Scientist: The target is the polymerase nucleotidyl transferase domain-containing protein from Thermoproteota, and the binder is a nanobody. Both chains are numbered sequentially.
Target sequence: MEIIKRRKRELRKRVELARGFLQSIYGYLSPMTAIIIGSTARGDFNQWSDIDLVIISDRFPENPIDRFRMVELKILPGIEPIPLRTADLMRLVEKKAPVLEDMVEGIFLVDDLGIRRVLLDRTKKRILDQNSRQ
Starting nanobody, the first template: QVQLQESGGGLVQAGGSLRLSCAASAADVRFAYMGWYRQAPGKERAAAAAAGRGGYTPAADSVKGRFTISRDNAKNTVYLQMNSLKPEDTAVYYCAAVAIRGAFIEYWGQGTQVTVSS

The two are predicted to dock like this:
């Protein structure tokens, strides 16, 4: 009981930290999709774990370092942004990257781009393809 | 102080291969990004290949299928395997890394020359 309440409170604090960061960048990166993934989303984080935050926006430049420069003044301690353009996401889909399952199971904070539905549809297709091969 | 040290550059004939390495001097620094940029004479420095934690960052279209990036997080080292090299790959290759824990800090290596002869 007390352990569950403590874990829920700790998760809420992490989600609110991520929301504060997103609020500071939303105006110049919208439309966007933002997803908490990793240990925070799974609930197996500890106090030293970063919050892995996927941010998908075509307002990001193609140059990877410039993406970090766009948010550098807003980065809060404990947030690790993963800045993607939609083309990067599509490459991950083509490669069937394991991170896609992390995103499907992640905590969606903003989804202007409708990415949750896109990922769910492709996950269902992959499961159906595996079943049809048997 | 974190320093990035590149190695593995040199002269190679077209069609050949090179493997670049970049090691960070501080093994306990966590980088959100490690990657390779290149700069040909008279050109702007441009991203050549990149690895974030978990491999989420893009590679340039011009090198897809020929360059493979890999990252050893335990050693804070990134590798660039360059195959099927072309004269237009001739450039200074720079290792770059970004740390964001607490503050945004970008690190750059001194560069290593890659020359591809026809």
């Amino acid at each position: 009981m007390e352990i569950i309440k403590r874990r829920k409170r700790e998760l809420r604090k992490r989600v609110e930290l991520a929301r504060g960061f997103l609020q500071s960048i939303y105006g110049y990166l919208s439309p966007m999709t933002a997803i908490i993934i990793g240990s925070t989303a799974r609930g197996d984080f500890n106090q030293w774990s970063d919050i892995d935050l996927v941010i998908i926006s075509d307002r990001f430049p193609e140059n990877p370092i410039d993406r970090f420069r766009m948010v550098e003044l807003k980065i809060l301690p404990g947030i690790e942004p993963i800045p993607l353009r939609t083309a990067d996401l599509m490459r991950l889909v083509e490669k069937k990257a394991p991170v896609l399952e992390d995103m499907v199971e992640g905590i969606f904070l903003v989804d202007d781009l409708g990415i949750r539905r896109v990922l769910l549809d492709r996950t269902k297709k992959r499961i159906l393809d595996q079943n049809s091969r048997q | 102080q974190v320093q990035l040290q590149e190695s593995g550059g040199g002269l190679v004939q077209a069609g050949g291969s090179l493997r670049l390495s970049c090691a960070a001097s501080a093994a306990d620094v966590r980088f959100a990004y490690m990657g390779w940029y290149r700069q040909a004479p008279g050109k702007e420095r441009a991203a050549a290949a990149a690895a974030g934690r978990g491999g989420y960052t893009p590679a340039a279209d011009s090198v897809k299928g020929r360059f493979t990036i890999s990252r050893d997080n335990a050693k804070n080292t990134v590798y660039l395997q360059m195959n099927s090299l072309k004269p237009e790959d001739t450039a200074v290759y720079y290792c770059a890394a970004v740390a964001i824990r607490g503050a945004f800090i970008e690190y750059w290596g001194q560069g290593t020359q890659v020359t591809v002869s026809s």
Every structure and every binding outcome we discuss is computed; none of it is measured.

Scientist: Quick sanity check on Ala50Val plus Phe104Arg, the first in CDR2 and the second in CDR3: gain, loss, or wash?

Colleague: Loss, and a large one by prediction; the template stays. In the template, Ala50 only grazes the target's Pro64, while Phe104 lies against Phe68, Arg69 and Glu72. With both edits the model can't place the nanobody reliably, so there are no new contacts to read. Arg104 probably hurts by putting a positive charge beside the target's own Arg69, but the pair doesn't separate the two edits.

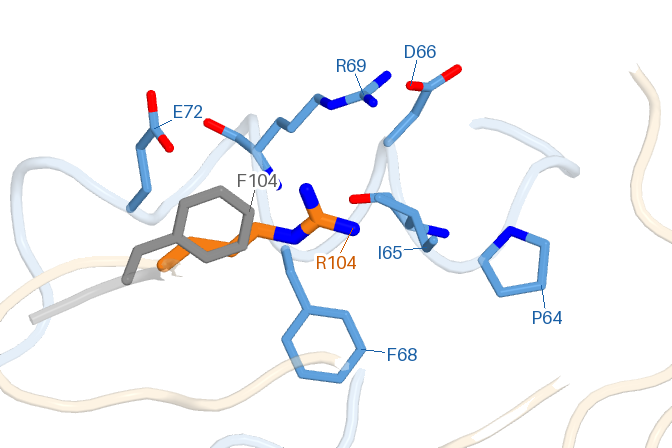
Phe104Arg laid onto the earlier design's pose, with the old side chain in gray, the new one in orange and target residues, including Phe68, Arg69 and Glu72, in blue. Throughout, dashed lines are the polar contacts of just the one model drawn; the text follows the consensus of the predictions, so the two can differ.

Scientist: Determine whether binding rises after Arg101Glu and Phe104Met, both in CDR3.

Colleague: No, it is predicted to fall a long way, so the template is unchanged. Arg101 starts with a salt bridge to the target's Asp50, and its side chain hydrogen-bonds to the backbone of Trp48. Phe104 has the packing we just covered. The edited candidate gets no trustworthy pose. Glu101 would bring a negative charge towards Asp50, a likely source of repulsion. What Met104 does can't be told from this pair.

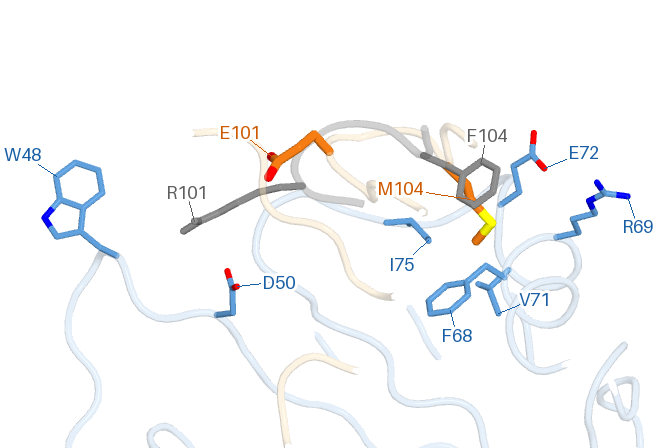
Arg101Glu and Phe104Met, with target residues including Trp48, Asp50, Phe68, Arg69 and Glu72.

Scientist: Is binding gained or reduced with Ala32Lys in CDR1 and Arg53Asn in CDR2?

Colleague: Sharply reduced, according to the predictions, and the template holds. Ala32 is a small residue against the target's Phe68. Arg53 forms salt bridges with Asp52 and Glu80. The model finds no dependable pose for the double edit. Asparagine is neutral, so it can't replace those salt bridges, which may explain much of the loss. Lys32 could contribute too.

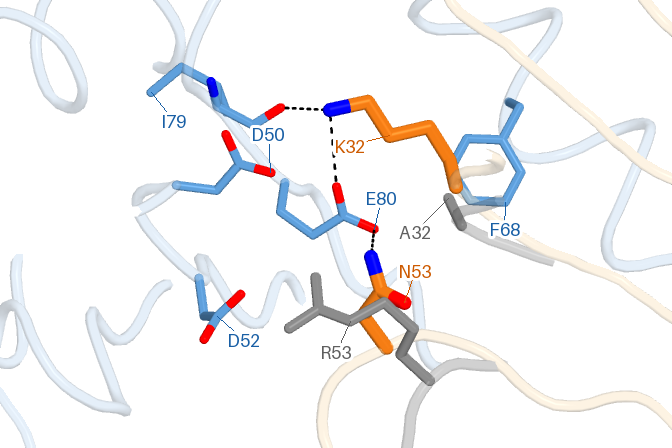
Ala32Lys and Arg53Asn, with target residues Asp50, Asp52, Phe68, Ile79 and Glu80.

Scientist: I would be grateful to learn whether the Tyr56Val, Pro58Asn candidate is expected to keep, gain or lose binding. Both edits are in CDR2.

Colleague: It is likely to keep it, at about the same predicted level, so the edits aren't carried forward. Tyr56 packs against the target's Ile82, whereas Val56 settles on Leu84 and Leu92. Pro58 rests on Pro64 and Asp88, whereas Asn58 makes only slight contact with Arg67, Asp88 and Arg91. Nearby, the binder's Ile100 gives up Glu80 and picks up Phe68. One greasy contact seems to be traded for another at position 56, which would fit a flat result.

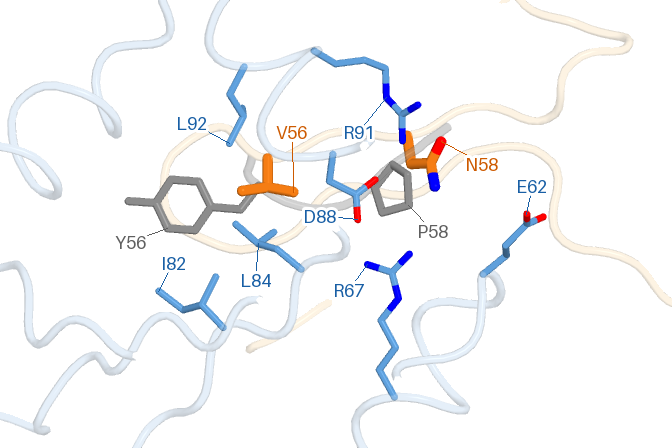
Tyr56Val and Pro58Asn, with target residues including Arg67, Ile82, Leu84, Asp88, Arg91 and Leu92.

Scientist: Does Pro58Leu, in CDR2, together with Glu106Met, in CDR3, improve binding to the target?

Colleague: No, it makes predicted binding much worse, and the template stays. Pro58 sits on the target's Pro64 and Asp88, and Glu106 forms a salt bridge with Arg69. Once both change, the modelled complex has no reliable arrangement. Methionine carries no charge, so it can't keep the bridge to Arg69. That is a plausible reason, though Leu58 may share the blame.

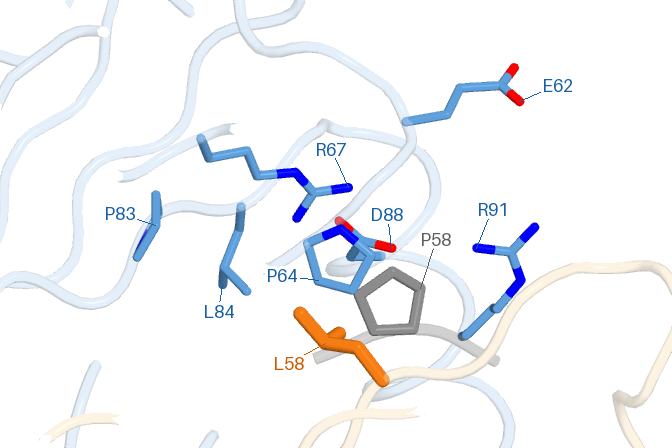
Pro58Leu, with target residues including Pro64, Leu84, Asp88 and Arg91.

Scientist: Another quick check: Ala32Gly in CDR1 with Phe104Trp in CDR3. Gain, loss, or wash?

Colleague: A large predicted loss; the template is still the starting design. Both original residues touch the target's Phe68, and Phe104 also covers Arg69 and Glu72. The edited pair has no confident placement. The contacts don't explain why. Glycine is smaller and tryptophan is bulkier but still aromatic, and nothing here says which one matters.

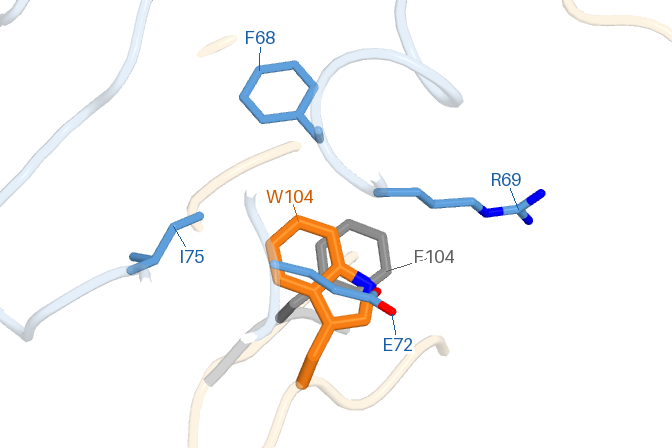
Phe104Trp, with target residues Phe68, Arg69, Glu72 and Ile75.

Scientist: Determine whether binding rises after Arg53Lys and Tyr56Arg, both in CDR2.

Colleague: No, the predictions have it falling steeply, so neither edit is kept. Arg53 holds salt bridges to the target's Asp52 and Glu80, and Tyr56 packs on Ile82. The edited candidate can't be posed with confidence. Lysine preserves the charge at 53, so the likelier problem is Arg56, a charged side chain facing a greasy patch. That remains an inference, since the two edits come together.

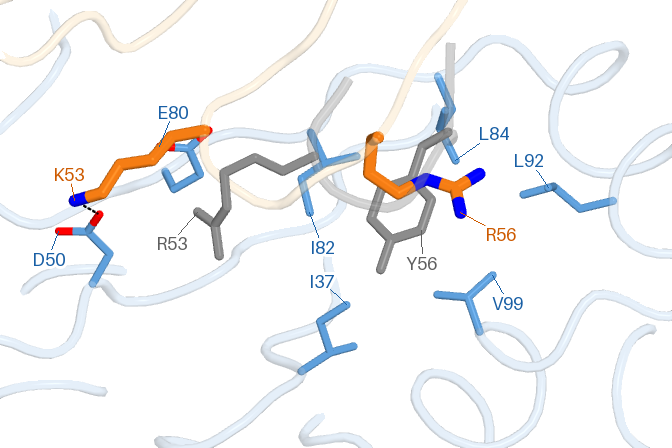
Arg53Lys and Tyr56Arg, with target residues including Asp50, Glu80, Ile82, Leu84 and Leu92.

Scientist: Is binding gained or reduced with Gly54Tyr in CDR2 and Phe104Met in CDR3?

Colleague: Gained, in a plain predicted improvement, so both edits enter the template. Gly54 has no lasting contact with the target. Tyr54 packs on Ile37, Asp52, Ile82 and Val99 and hydrogen-bonds to Asp52. Met104 keeps the contacts of Phe104 with Phe68, Arg69 and Glu72. Ala50 now packs on Pro64, while Arg101 loses its salt bridge to Asp50 and Ile100 leaves Glu80. The new tyrosine probably helps because it offers both an aromatic ring and a polar group to a site that has greasy and acidic residues side by side.

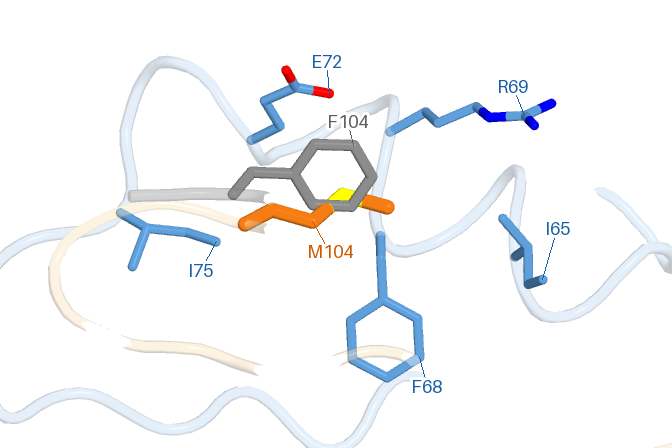
Phe104Met, with target residues Ile65, Phe68, Arg69, Glu72 and Ile75.

Scientist: With Tyr54 and Met104 now in the template, is the Ala50Ile, Ile100Pro candidate expected to keep, gain or lose binding? Position 50 is in CDR2 and 100 is in CDR3.

Colleague: It is likely to lose binding, and by a wide margin, so the template stays. Ala50 packs on the target's Pro64, and Ile100 packs on Phe68 and Ile75. The double edit leaves no pose worth reading. Both replacements are still greasy, so polarity isn't the issue. Proline's rigid ring may disturb the loop, but the contacts can't confirm that.

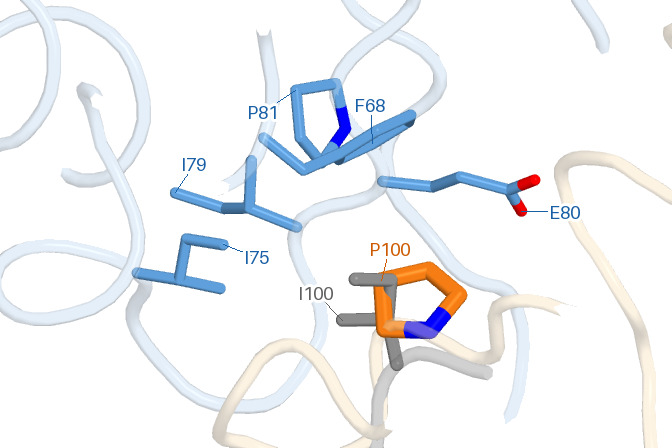
Ile100Pro, with target residues Phe68, Ile75, Ile79, Glu80 and Pro81.

Scientist: Does Gly52Phe with Tyr56Phe, both in CDR2, improve binding to the target?

Colleague: Yes, predicted binding is plainly better, and both edits join the template. Gly52 makes no steady contact, but Phe52 packs on the target's Phe68, Ile82, Pro83 and Leu84. Tyr56 already touches Ile82, Leu84 and Leu92; Phe56 keeps these and adds Val54, Val99 and Met103. Pro58 regains Asp88, while Arg53 no longer packs on Glu80. The likely reason is more greasy surface buried against a greasy patch, though the gain belongs to the pair.

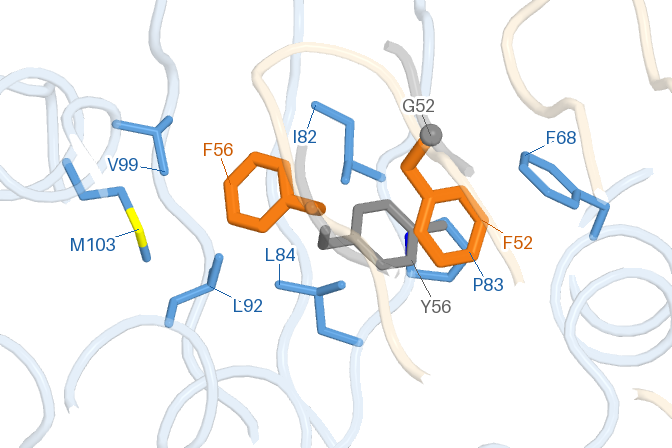
Gly52Phe and Tyr56Phe, with target residues including Phe68, Ile82, Pro83, Leu84 and Leu92.

Scientist: On top of Phe52 and Phe56, a quick check on Phe31Ile and Tyr33Arg, both in CDR1: gain, loss, or wash?

Colleague: Loss, and the predicted drop is large; the template doesn't change. Phe31 has only slight contact with the target's Glu80. Tyr33 does more, packing on Pro64, Ile65 and Phe68. No reliable pose survives the edits. Arg33 would set a charge among those greasy neighbours, which is the more likely cause given how little Phe31 touches.

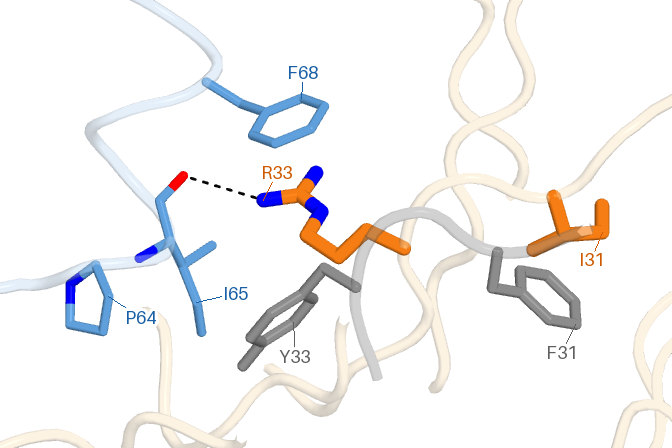
Phe31Ile and Tyr33Arg, with target residues Pro64, Ile65 and Phe68.

Scientist: Determine whether binding rises after Ala32Tyr in CDR1 and Ala50Trp in CDR2.

Colleague: No, it is expected to fall far below the template, which stays. This time the contacts can be read. Ala32 packs on the target's Phe68 and Glu80, but Tyr32 holds on to nothing. Trp50 still packs on Pro64, as Ala50 does. Arg53 and Arg101 pick up new salt bridges to Asp50 and Glu80 respectively, yet Arg30 loses its bridge to Asp50, Tyr33 leaves Ile65 and Tyr37 no longer packs on Asn63. The larger side chains may be shifting the nanobody out of its earlier fit.

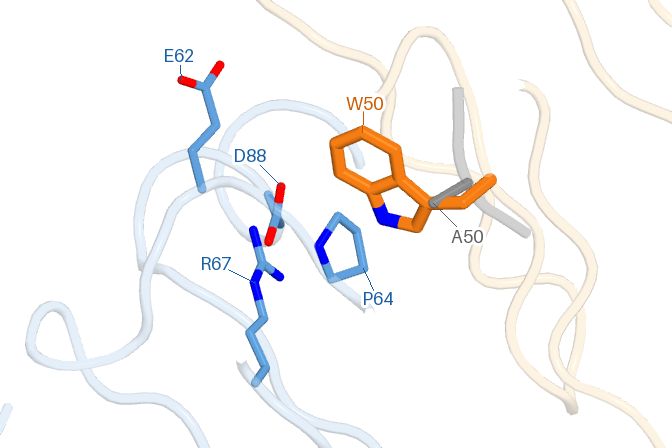
Ala50Trp, with target residues Glu62, Pro64, Arg67 and Asp88.

Scientist: Is binding gained or reduced with Ala32Arg and Tyr33Val, both in CDR1?

Colleague: Reduced, again by a lot in the predictions, so the template stands. Arg32 looks good by itself: it keeps Phe68 and Glu80, adds a salt bridge to Glu80, and its side chain hydrogen-bonds to the backbone of the target's Ile79. Val33, however, keeps only Phe68 and drops Pro64 and Ile65. Contacts from Ala47 to Pro64, Val98 to Phe68 and Ile100 to Ile75 also go. Valine is smaller and not aromatic, so it probably can't cover what Tyr33 covers.

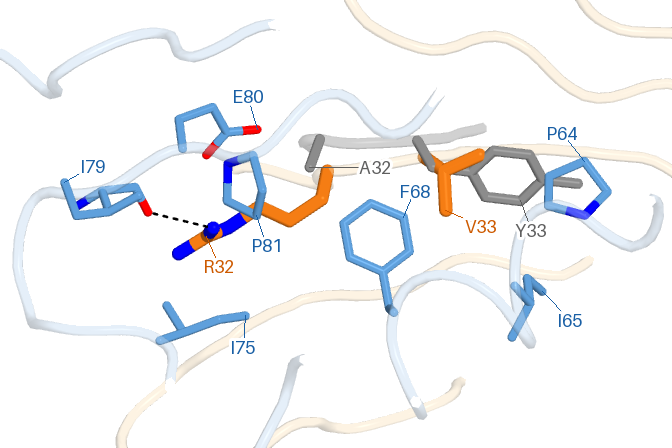
Ala32Arg and Tyr33Val, with target residues including Pro64, Ile65, Phe68, Ile79 and Glu80.

Scientist: Is the Tyr33Arg, Tyr54Phe candidate expected to keep, gain or lose binding? That is one edit in CDR1 and one in CDR2.

Colleague: It is likely to lose binding heavily, and the template is kept. Tyr33 has its greasy contacts with Pro64, Ile65 and Phe68. Tyr54 packs on the target's Ile37, Gly38, Asp52 and Ile82 and hydrogen-bonds to Asp52. The edited version has no convincing pose. Phe54 lacks the hydroxyl and so can't make that hydrogen bond, but Arg33 may matter as much or more.

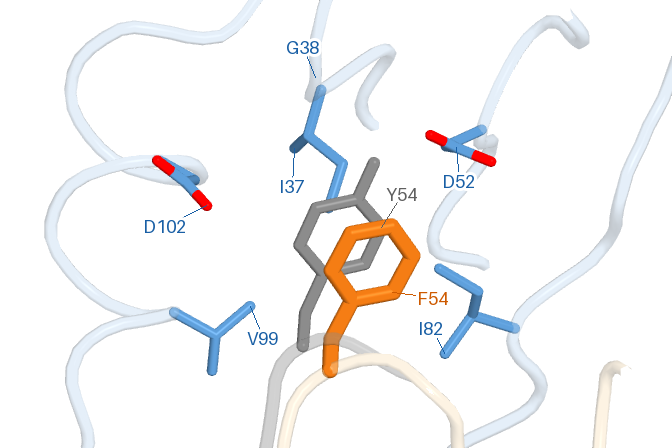
Tyr54Phe, with target residues including Ile37, Gly38, Asp52, Ile82 and Val99.

Scientist: Does Phe56Val with Pro58Ser, both in CDR2, improve binding to the target?

Colleague: Yes, by a plain predicted margin, and both edits go into the template. The contacts alone wouldn't suggest it. Phe56 reaches Val54, Ile82, Leu84, Leu92, Val99 and Met103 on the target, while Val56 keeps only Leu84 and Leu92. Pro58 packs on Asp88, and Ser58 just brushes Asp88 and Arg91. Arg53 packs on Glu80 again, but Phe52 leaves Ile82. The gain is left unexplained.

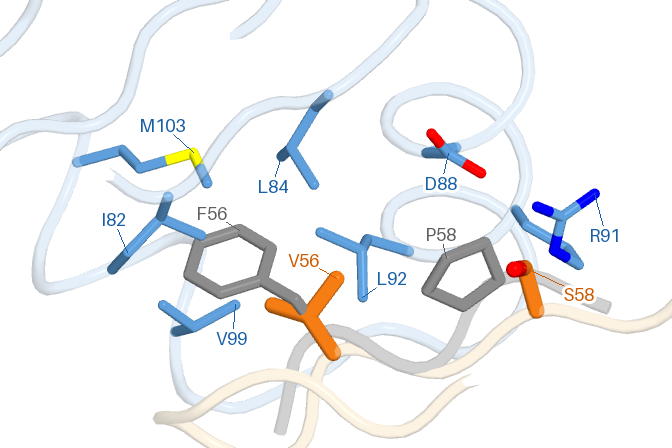
Phe56Val and Pro58Ser, with target residues including Ile82, Leu84, Asp88, Arg91 and Leu92.

Scientist: The template now has Val56 and Ser58. Quick check on Phe52Val and Val56Trp, both in CDR2: gain, loss, or wash?

Colleague: Loss, and a large one in the predictions, so the template stays. Phe52 packs on the target's Phe68, Pro83 and Leu84, but Val52 has no steady contact at all. Trp56 keeps Leu84 and Leu92 and adds Asp88. Ala47 also comes off Pro64. Valine is probably too small to fill the place of Phe52, though Trp56 can't be cleared.

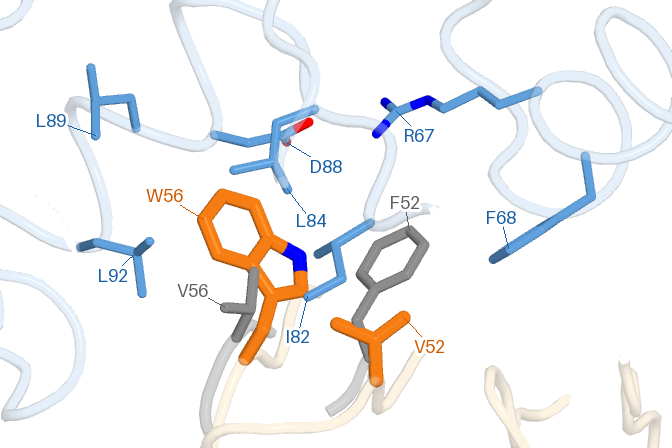
Phe52Val and Val56Trp, with target residues including Phe68, Ile82, Leu84, Asp88 and Leu92.

Scientist: Determine whether binding rises after Phe31Met in CDR1 and Tyr54Ala in CDR2.

Colleague: No, it is predicted to fall, plainly though not drastically, and the template is retained. Met31 touches the target's Glu80 as lightly as Phe31 does. Tyr54 loses far more: Ala54 merely skims Ile37, Ile82 and Val99, and the hydrogen bond to Asp52 is gone. Arg53 also loses its salt bridges to Asp52 and Glu80, while Phe52 and Val56 gain Ile82. Losing the tyrosine's ring and polar group is the likelier cause.

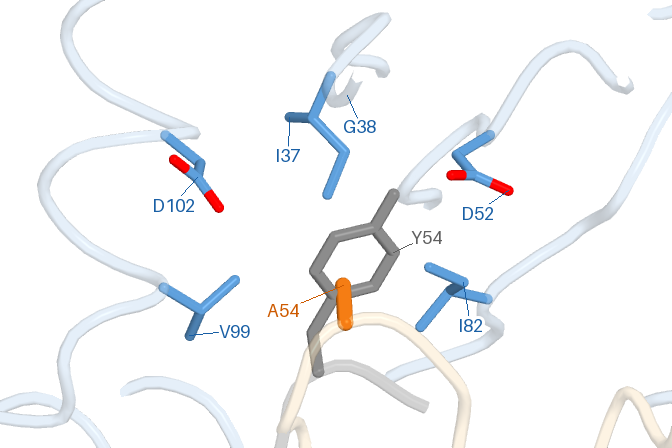
Tyr54Ala, with target residues including Ile37, Asp52, Ile82 and Val99.

Scientist: Is binding gained or reduced with Phe52Tyr in CDR2 and Val98Met in CDR3?

Colleague: Reduced, by a plain predicted step, so the template stays. Tyr52 keeps the target's Phe68, Pro83 and Leu84, adds Ile82 and hydrogen-bonds to Arg67. Met98 stays on Ile65 and Phe68, like Val98. The losses are elsewhere: Arg30 gives up its salt bridge to Glu80, Ala32 leaves Glu80 and Ile100 leaves Ile75. Those may outweigh the new hydrogen bond, but the contacts don't settle it.

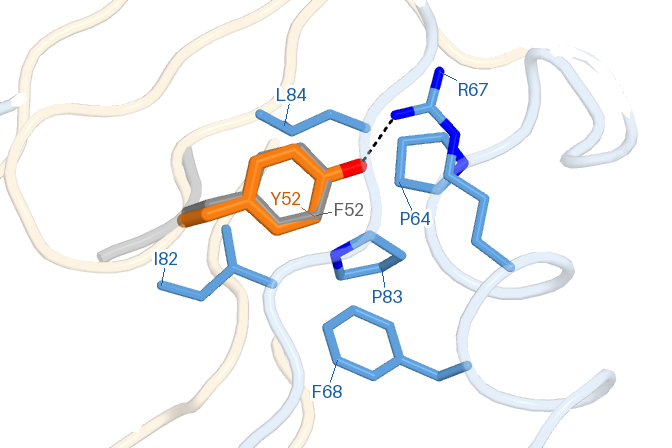
Phe52Tyr, with target residues including Arg67, Phe68, Ile82, Pro83 and Leu84.

Scientist: Which design is best overall, then?

Colleague: The template as it stands after Phe56Val and Pro58Ser. Compared with the start, it carries Gly52Phe, Gly54Tyr, Tyr56Val, Pro58Ser and Phe104Met, and its predicted binding is far better.
Best design: QVQLQESGGGLVQAGGSLRLSCAASAADVRFAYMGWYRQAPGKERAAAAAAFRYGVTSAADSVKGRFTISRDNAKNTVYLQMNSLKPEDTAVYYCAAVAIRGAMIEYWGQGTQVTVSS

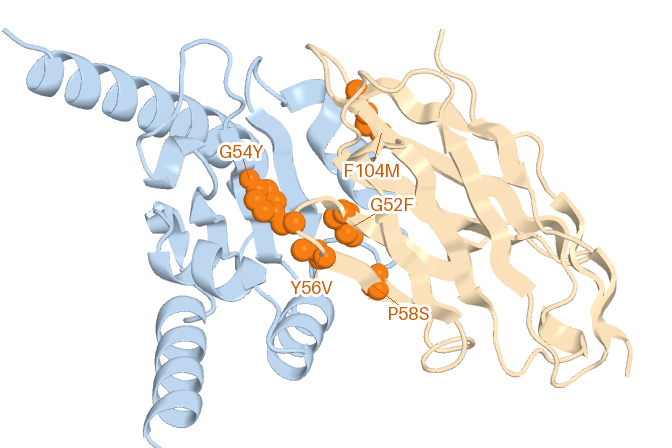
The whole final complex, with the target in pale blue, the binder in pale orange and the side chains that differ from the start as orange spheres.

Scientist: What does this target want from a binder?

Colleague: The predictions favor greasy and aromatic side chains on its greasy surface, with positive charge kept for its acidic residues. In CDR2, position 52 favors phenylalanine against Phe68, Pro83 and Leu84; valine and tyrosine both appear in losing pairs. Position 54 favors tyrosine, which reaches Ile37, Ile82 and Val99 and bonds to Asp52. Position 56 does best with valine on Leu84 and Leu92, while arginine and tryptophan each appear in large losses. Position 58 accepts serine, with little contact to explain it.

In CDR1, Tyr33 is worth keeping on Pro64, Ile65 and Phe68, since every pair that replaces it loses badly. The same holds for the small Ala32 and, in CDR2, for Ala50. Arginines suit the acidic group of Asp50, Asp52 and Glu80: Arg53 sits in losing pairs whenever it is changed, and Arg30, never edited, bridges to Asp50 and Glu80 in the best design.

In CDR3, position 104 favors phenylalanine or methionine on Phe68, and Glu106 suits Arg69. The things to avoid are a charge facing the greasy patch, a negative charge near Asp50, and extra bulk at 32 or 50. Most of these edits were tried in pairs, so each lesson is a lead to test singly, not a settled rule.